# Reading an antibody interface on a VapC family ribonuclease

The starting design is an antibody Fv lying across a helix, a loop and a strand of its target, a VapC toxin family PIN domain ribonuclease from Planctomycetia. Every structure and binding outcome here is a computational prediction, and none comes from an assay.

Target: MRLLLDTNRYGDVVNRDREVIERLQVATEVWLPLVVLGEIRAGFALGSRRSKNERRLAEFLQFQGVGVLLPDEETARHYAEIAADLRRQGSPIPTNDIWIAAQALQHNLTLDTRDEHFRKVPGLKLWKA

Starting design: VH: EVQLQQSGPELVKPGASVKISCKASGYTLVRDLINWMKQSPEKSLEWIGEIDLTTGVTTDNQKFKAKATLTVDKSSSTAYMQLKSLTSEDSAVYYCARGPPFYWGQGTSVTVSS VL: DIVLTQSPASLAVSLGQRATISCRASESVFKFNRERFQWYQQKPGQPPKVLIYAASYLDSGVPARFSGSGSGTDFSLNIHPVEEDDIAMYFCQQTVKYPYTFGGGTKLEIK

Computed backbone of the complex, before any changes:
Amino acid sequence: MRLLLDTNRYGDVVNRDREVIERLQVATEVWLPLVVLGEIRAGFALGSRRSKNERRLAEFLQFQGVGVLLPDEETARHYAEIAADLRRQGSPIPTNDIWIAAQALQHNLTLDTRDEHFRKVPGLKLWKA
Amino acid sequence: EVQLQQSGPELVKPGASVKISCKASGYTLVRDLINWMKQSPEKSLEWIGEIDLTTGVTTDNQKFKAKATLTVDKSSSTAYMQLKSLTSEDSAVYYCARGPPFYWGQGTSVTVSS
Amino acid sequence: DIVLTQSPASLAVSLGQRATISCRASESVFKFNRERFQWYQQKPGQPPKVLIYAASYLDSGVPARFSGSGSGTDFSLNIHPVEEDDIAMYFCQQTVKYPYTFGGGTKLEIK
Repeated sequence: MRLLLDTNRYGDVVNRDREVIERLQVATEVWLPLVVLGEIRAGFALGSRRSKNERRLAEFLQFQGVGVLLPDEETARHYAEIAADLRRQGSPIPTNDIWIAAQALQHNLTLDTRDEHFRKVPGLKLWKA
Repeated sequence: EVQLQQSGPELVKPGASVKISCKASGYTLVRDLINWMKQSPEKSLEWIGEIDLTTGVTTDNQKFKAKATLTVDKSSSTAYMQLKSLTSEDSAVYYCARGPPFYWGQGTSVTVSS
Repeated sequence: DIVLTQSPASLAVSLGQRATISCRASESVFKFNRERFQWYQQKPGQPPKVLIYAASYLDSGVPARFSGSGSGTDFSLNIHPVEEDDIAMYFCQQTVKYPYTFGGGTKLEIK
């Protein structure tokens, strides 16, 4: 099982959501998109526990099979198609979520998210509710 | 904060066994892995293996598979390493560590005297 | 097994100068878009302490005069300026592939 997490799912790991933790323990690959990493760290910068939170994130990223997923020019092609499709549907989603979806499509990853608006992205694999 | 407390020094005879404990406080996010290392008197470091404190699943360095057995007591968050059939070559400082990156316990000196 | 070759085995540096320790891996330590590579400091009578993780990231509380660099197979630990407190053994480590392995160590002394 090859998973891509959004920001809220990383929050669920930190909050020790049992089902999320168990799912990650059996996954062969777990990826954080770069934009998700940015959102997580922005939250640390606004809080009072920055050093502790950075250490926790560092430990998470050092587990076997866990990594950060960087966008490239192919990611931008997926982004453009998703953005255009959603505009034609009249169903816009936040810009960072388009990047997340683009990386999931590019790398054929299952997106693990609570956000229902990802259902509007054609061909996107979602962890079933 | 994650901290590791190891059991105290051991002075043992050749052929005996010893069981070193490593008590963990705090927790990590997804997996709670305890790694074991040997540091010989010449200061070289060798990885013995790791154990998941939650599941008890181990990954062992083949070099140490006949020498070391890793176990866990989940209720006390304590990992154990049993060393058996001790010889003078087993005299070393043994460390447990959480990670990677490794955050090390204080070490347990094992001296095998003939 | 991945062999880490650390050099030099021993290094004497004047206070305030630069110390550079090298570590070369027999295979790439890059996996899941991160260098699975650490540097540790061990002072006499103490356990090792992490300085650098993922080749270049300082652990919390580590002074900025420590820095790590390199990628793939070739890595360096840099200490500038060297202080008396830096007298220690230094070890590199890979965690990309089981069994995890360490470099042979570098002893840093003040001359």

Residues are numbered sequentially along each chain, not by an antibody scheme. Heavy-chain CDR-H1 rests on a largely hydrophobic target patch around Leu24, Phe60 and Phe63. Light-chain CDR-L1 follows the target backbone from Leu61 to Val68, while target Arg55, Gln62 and Gln64 meet other loops. Each round mutates the parent sequence, the best design so far, and is compared with it.

## Round 1. What do heavy-chain Pro100 to Ser and light-chain Arg36 to Tyr do?

Result: The variant is predicted to bind far more weakly and is dropped. In CDR-L1, Arg36 hydrogen-bonds to the backbone of target Leu61, Gln62 and Val66, whereas tyrosine keeps only the Val66 bond. Ser100 in CDR-H3 gains a bond to the target Gln62 backbone. Arginine can serve several carbonyls at once, so its loss is a plausible cause, though the mutations are not separated.

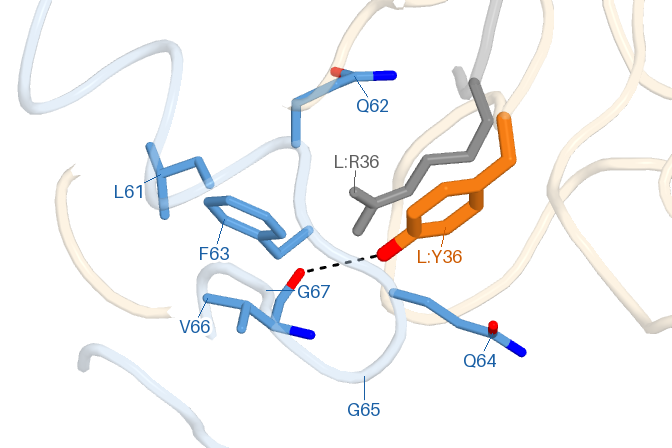
Light-chain Arg36 to Tyr near target Leu61, Gln62 and Val66, with the old side chain gray, the new one orange and the target blue. Only one of the repeated predictions is pictured each time, with dashes for its possible hydrogen bonds; a bond that most other predictions lack is treated as absent in the text.

## Round 2. How does light-chain Arg36 to Trp fare alongside light-chain Tyr53 to Gly?

Result: Predicted affinity decreases sharply, and the parent stays. The variant has no reliable pose, so its contacts are unknown. Tryptophan has fewer hydrogen-bond donors than arginine, and glycine removes the framework ring that lies against target Ala58 and Gln62. Either could be responsible.

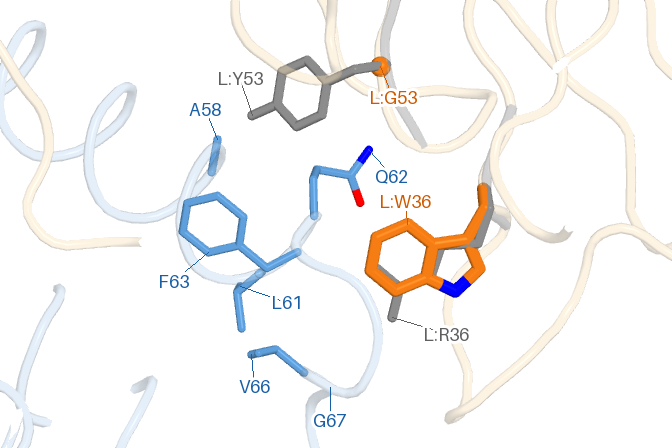
Light-chain Arg36 to Trp and Tyr53 to Gly, laid onto the parent's pose near target Ala58, Leu61, Gln62 and Val66.

## Round 3. What follows from light-chain Phe32 to Tyr and Tyr100 to Phe?

Result: Computed binding is essentially unchanged, so the parent is kept. Tyr32 still covers target Trp31 and Gly65 but leaves Glu29 and Val66. Without its hydroxyl, CDR-L3 Phe100 cannot hydrogen-bond to target Gln64. That bond appears dispensable, unless the mutations offset each other.

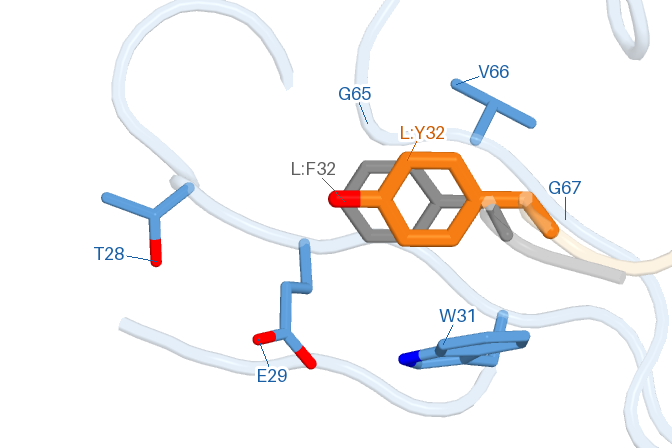
Light-chain Phe32 to Tyr beside target Glu29, Trp31, Gly65 and Val66.

## Round 4. What happens with heavy-chain Pro101 to Asn and light-chain Asn33 to Trp?

Result: The modelled interface deteriorates greatly, and both mutations are discarded. No trustworthy pose emerges. In the parent, Pro101 touches target Gln62, while Asn33 bonds to the target Val68 backbone and touches Leu70. A bulky indole may fit poorly against that strand, but losing proline could also loosen CDR-H3.

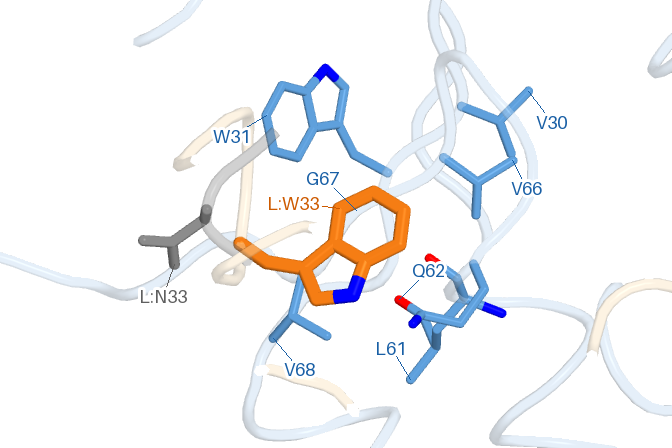
Light-chain Asn33 to Trp, placed on the parent's pose beside target Trp31, Gly67 and Val68.

## Round 5. What about heavy-chain Val30 to Ala with light-chain Asn33 to Thr?

Result: This pair is predicted to bind more weakly and is set aside. Val30 touches target Leu24, Phe60 and Phe63, but the smaller alanine reaches only Phe60. Thr33 rests on target Trp31 and gives up the Val68 backbone bond. Both reduced hydrophobic burial and the missing bond could contribute.

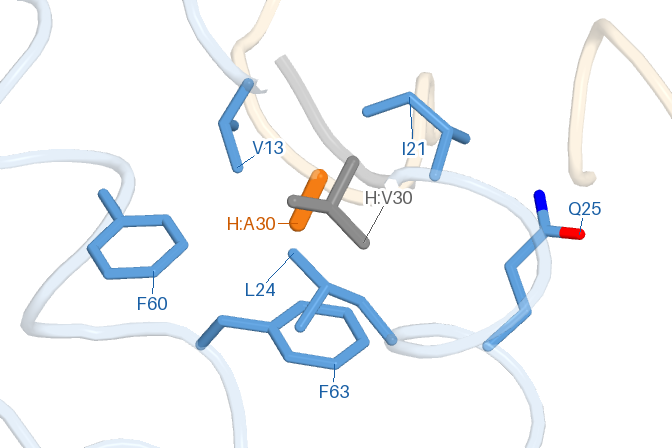
Heavy-chain Val30 to Ala among target Leu24, Gln25, Phe60 and Phe63.

## Round 6. Where do heavy-chain Tyr27 to His and light-chain Ala54 to Phe lead?

Result: Predicted affinity holds about level, and the parent remains. His27 lies against target Arg16 as tyrosine does. In CDR-L2, Phe54 reaches target Leu61 and Gln62, where alanine only grazes Gln62. Light-chain Arg34 meanwhile loses Leu61, so the ring may simply trade one contact for another.

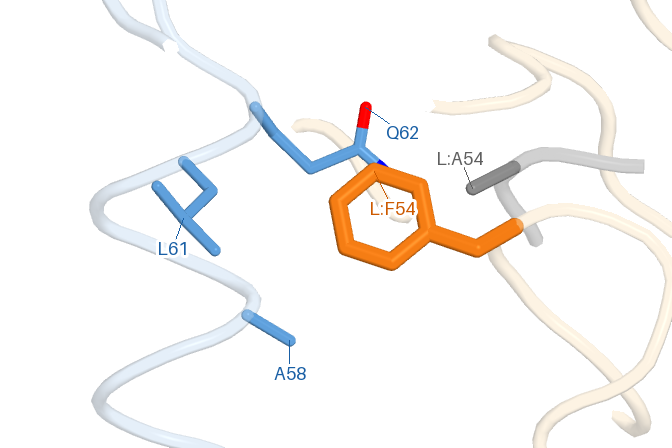
Light-chain Ala54 to Phe beside target Ala58, Leu61 and Gln62.

## Round 7. What comes of light-chain Arg36 to Tyr with light-chain Ala54 to His?

Result: Computed binding goes down steeply, and neither mutation is kept. Tyr36 touches target Gln64 but makes none of arginine's backbone bonds. His54 meets target Gln62, and the salt bridge from light-chain Asp59 to target Arg55 disappears. Suspicion again falls on losing Arg36, the change shared with rounds 1 and 2.

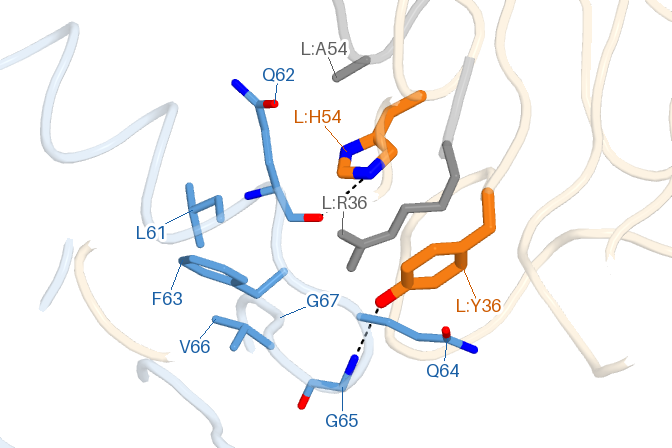
Light-chain Arg36 to Tyr and Ala54 to His near target Leu61, Gln62, Gln64 and Val66.

## Round 8. How do heavy-chain Leu29 to Thr and Tyr103 to Lys affect the design?

Result: The modelled interface is about as good as before, leaving the parent in place. Leu29 touches target Val14, Arg56 and Phe60, while threonine keeps only Arg56. Lys103 loses tyrosine's contact with target Arg55, perhaps through charge repulsion. The contacts do not explain why these losses cost so little.

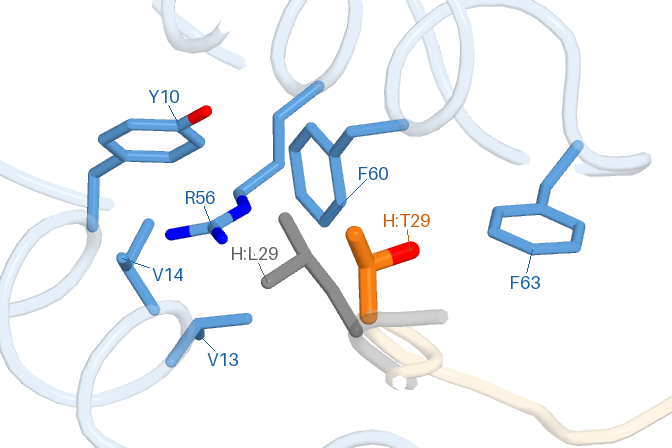
Heavy-chain Leu29 to Thr near target Val14, Arg56 and Phe60.

## Round 9. What is the effect of heavy-chain Arg31 to Phe and Pro101 to Met?

Result: The variant is predicted to bind more tightly and becomes the parent sequence. Phe31 gives up arginine's bond to the target Gln25 backbone, but still touches Gln25 and adds Phe63. An aromatic ring plausibly suits this hydrophobic patch better than a charge. Met101 extends beyond target Gln62 to Arg55 and Glu59, and heavy-chain Pro100 settles against target Glu59, Gln62 and Phe63. Neither mutation can be credited alone.

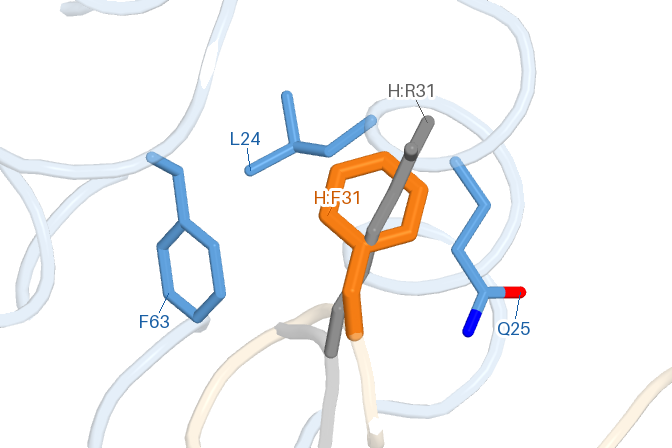
Heavy-chain Arg31 to Phe beside target Leu24, Gln25 and Phe63.

## Round 10. What do heavy-chain Leu29 to Val and light-chain Gln38 to Asn change?

Result: Computed binding scarcely moves, and the round 9 parent stays. Leu29, which in this parent touches target Val13, Val14, Arg56 and Phe60, gives way to a valine on Glu59 and Phe63. The shorter Asn38 still hydrogen-bonds to target Gln62, suggesting that either amide can serve.

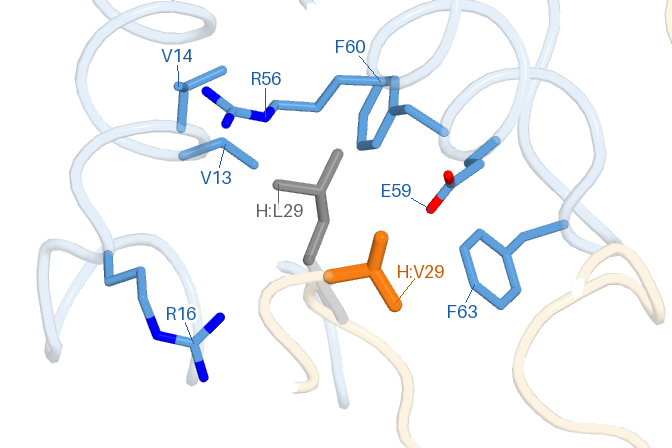
Heavy-chain Leu29 to Val near target Val14, Glu59, Phe60 and Phe63.

## Round 11. How does light-chain Arg36 to Tyr behave with light-chain Ser60 to Asp?

Result: Predicted affinity decreases, so the pair is dropped. In this parent, Arg36 bonds to the backbone of target Leu61, Gln62, Phe63 and Val66. Tyrosine retains only the Val66 bond and leans on Gln62. Asp60 gains a hydrogen bond to target Ser51, which apparently cannot make up the difference.

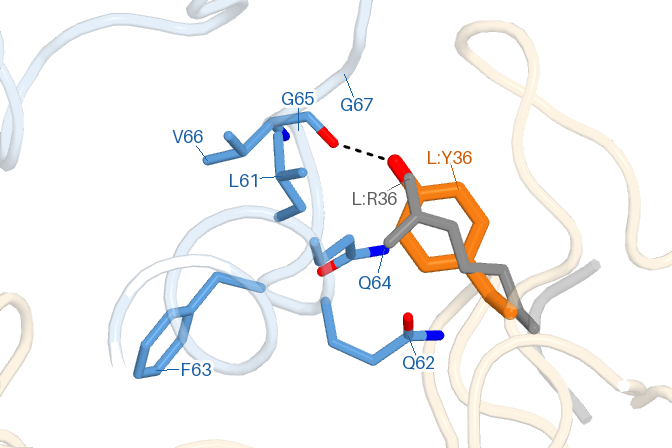
Light-chain Arg36 to Tyr along target Leu61, Gln62, Phe63 and Val66.

## Round 12. What happens with heavy-chain Leu29 to Phe and light-chain Asp59 to Ser?

Result: The variant is predicted to bind about as well as the parent, which is retained. Like valine, Phe29 moves to target Glu59 and Phe63. Ser59 loses the salt bridge to target Arg55. That charge pair may be worth little, as is common when water competes for both partners.

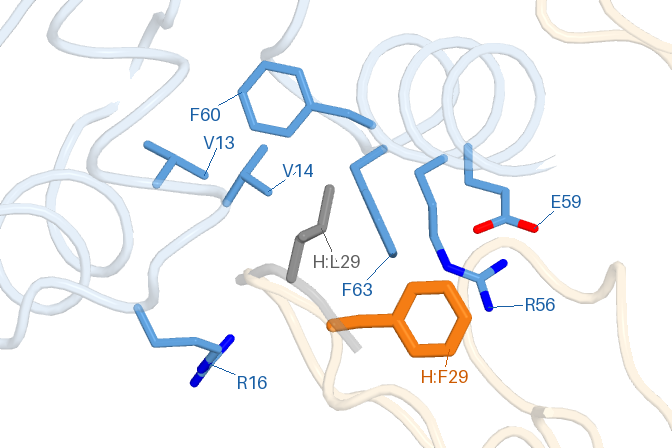
Heavy-chain Leu29 to Phe near target Arg56, Glu59, Phe60 and Phe63.

## Round 13. What follows from heavy-chain Tyr27 to Asn and Pro100 to Leu?

Result: Predicted affinity is much the same, and neither is adopted. Asn27 loses tyrosine's contact with target Arg16, while Leu100 keeps target Gln62 but leaves Glu59 and Phe63. New contacts, from heavy-chain Val30 to target Val13 and heavy-chain Phe31 to target Leu24, may compensate.

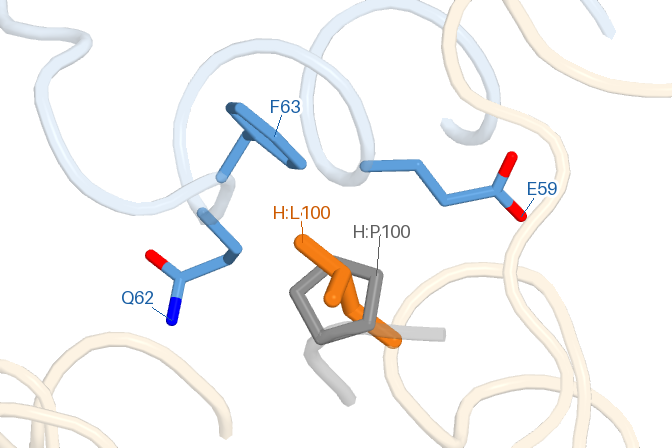
Heavy-chain Pro100 to Leu beside target Glu59, Gln62 and Phe63.

## Round 14. What about heavy-chain Tyr27 to Phe and Tyr103 to Phe?

Result: The modelled interface shows no clear change, so the parent stands. Phe27 only brushes target Arg16. Phe103 still lies against target Arg55 but lacks the hydrogen bond that tyrosine makes in this parent. Neither hydroxyl seems important in this pose.

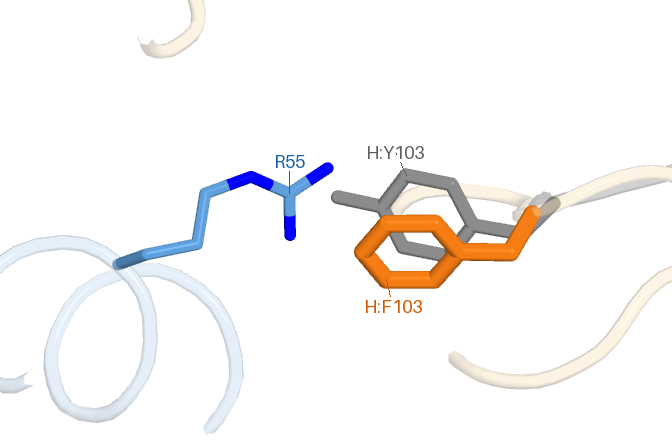
Heavy-chain Tyr103 to Phe against target Arg55.

## Round 15. Where do heavy-chain Leu29 to Pro and Thr54 to Asp lead?

Result: Computed binding goes up, and both mutations enter the parent sequence. Pro29 exchanges leucine's hydrophobic contacts for a backbone hydrogen bond to target Arg16. In CDR-H2, where threonine has no lasting contact, Asp54 hydrogen-bonds to target Gln25. Heavy-chain Tyr27 now touches target Arg56 and bonds to Glu59, although heavy-chain Val30 loses target Leu24 and Gln25. Proline may stiffen CDR-H1 in a useful shape, but its share cannot be separated from aspartate's.

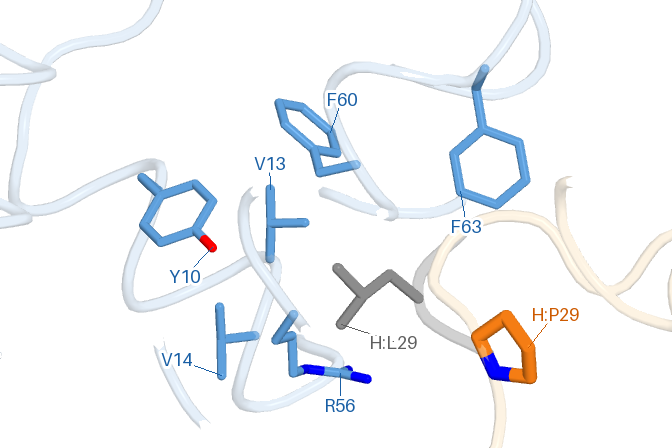
Heavy-chain Leu29 to Pro near target Val13, Val14, Arg56 and Phe60.

## Round 16. What do heavy-chain Tyr27 to Lys and Asp54 to Tyr do?

Result: The modelled interface deteriorates, and the round 15 parent stays. Lys27 abandons target Arg56 and Glu59, and Tyr54 bonds to target Arg18 instead of Gln25. The bond from heavy-chain Pro29 to target Arg16 also goes. Position 27 tolerates earlier substitutions, so the cost may reflect its new contacts, lysine's charge or the loss of Asp54.

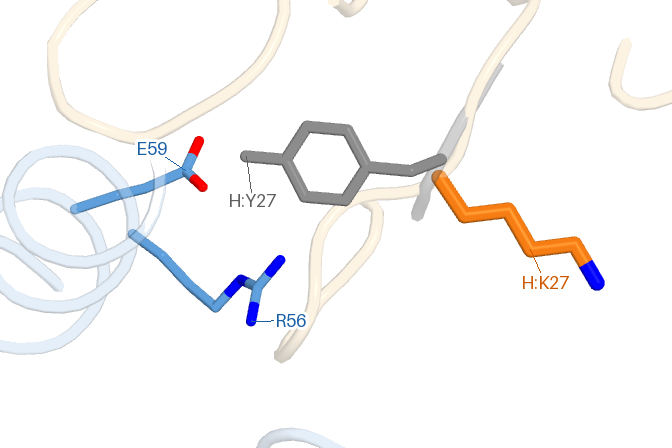
Heavy-chain Tyr27 to Lys near target Arg56 and Glu59.

## Round 17. How do heavy-chain Thr28 to Asn and Phe31 to Met fare?

Result: This variant is predicted to bind more weakly and is not kept. Asn28 only skims target Arg16, on which threonine rests. Phe31 here spans target Leu24, Gln25 and Phe63, but methionine holds only Phe63, and heavy-chain Asp54 loses its bond to target Gln25. A flexible chain may cover this patch less well than a ring, though Asn28 could also contribute.

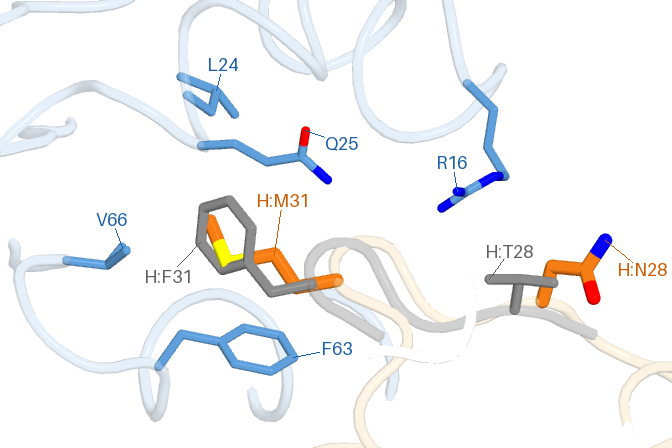
Heavy-chain Phe31 to Met and Thr28 to Asn near target Arg16, Leu24, Gln25 and Phe63.

## What does this target want from a binder?

The best design comes from round 15 and carries heavy-chain Leu29 to Pro, Arg31 to Phe, Thr54 to Asp and Pro101 to Met. Its interface is modelled with confidence, and it is predicted to bind far more tightly than the starting design.

Final design: VH: EVQLQQSGPELVKPGASVKISCKASGYTPVFDLINWMKQSPEKSLEWIGEIDLDTGVTTDNQKFKAKATLTVDKSSSTAYMQLKSLTSEDSAVYYCARGPMFYWGQGTSVTVSS VL: DIVLTQSPASLAVSLGQRATISCRASESVFKFNRERFQWYQQKPGQPPKVLIYAASYLDSGVPARFSGSGSGTDFSLNIHPVEEDDIAMYFCQQTVKYPYTFGGGTKLEIK

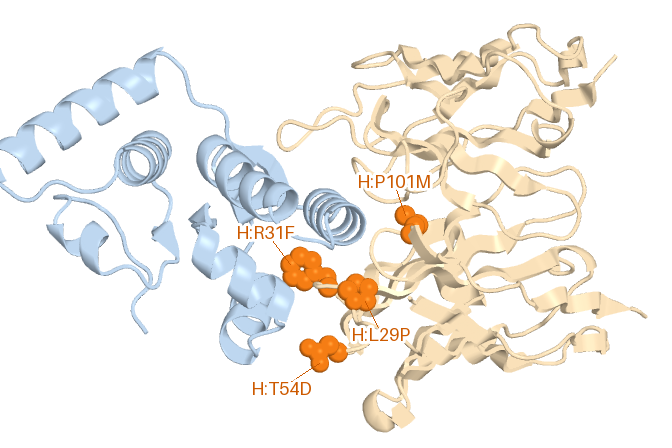
The whole final complex, with the target pale blue, the binder pale orange and the side chains that differ from the start as orange spheres.

Because mutations always come in pairs, preferences at single positions are inferences. On the light chain, the predictions favor hydrogen-bond donors facing the target backbone: Arg36 for Leu61 and Val66, and probably Asn33 for Val68. An aromatic at light-chain position 32 covers target Trp31, and an amide at light-chain position 38 meets target Gln62.

On the heavy chain, they favor hydrophobic Val30 and aromatic Phe31 over target Val13, Leu24, Phe60 and Phe63. They also favor Pro29, whose backbone bonds to target Arg16, together with Asp54, which accepts a bond from target Gln25. Heavy-chain Met101 is carried along without a steady final contact, while its neighbors Pro100, Phe102 and Tyr103 hold the target helix around Glu59 and Gln62.

Above all, the predictions argue against an aromatic in place of light-chain Arg36, since every such variant loses computed binding. They also caution against replacing light-chain Asn33, shrinking heavy-chain Val30 or removing the heavy-chain Phe31 ring. Extra contacts alone do not guarantee a better predicted interface.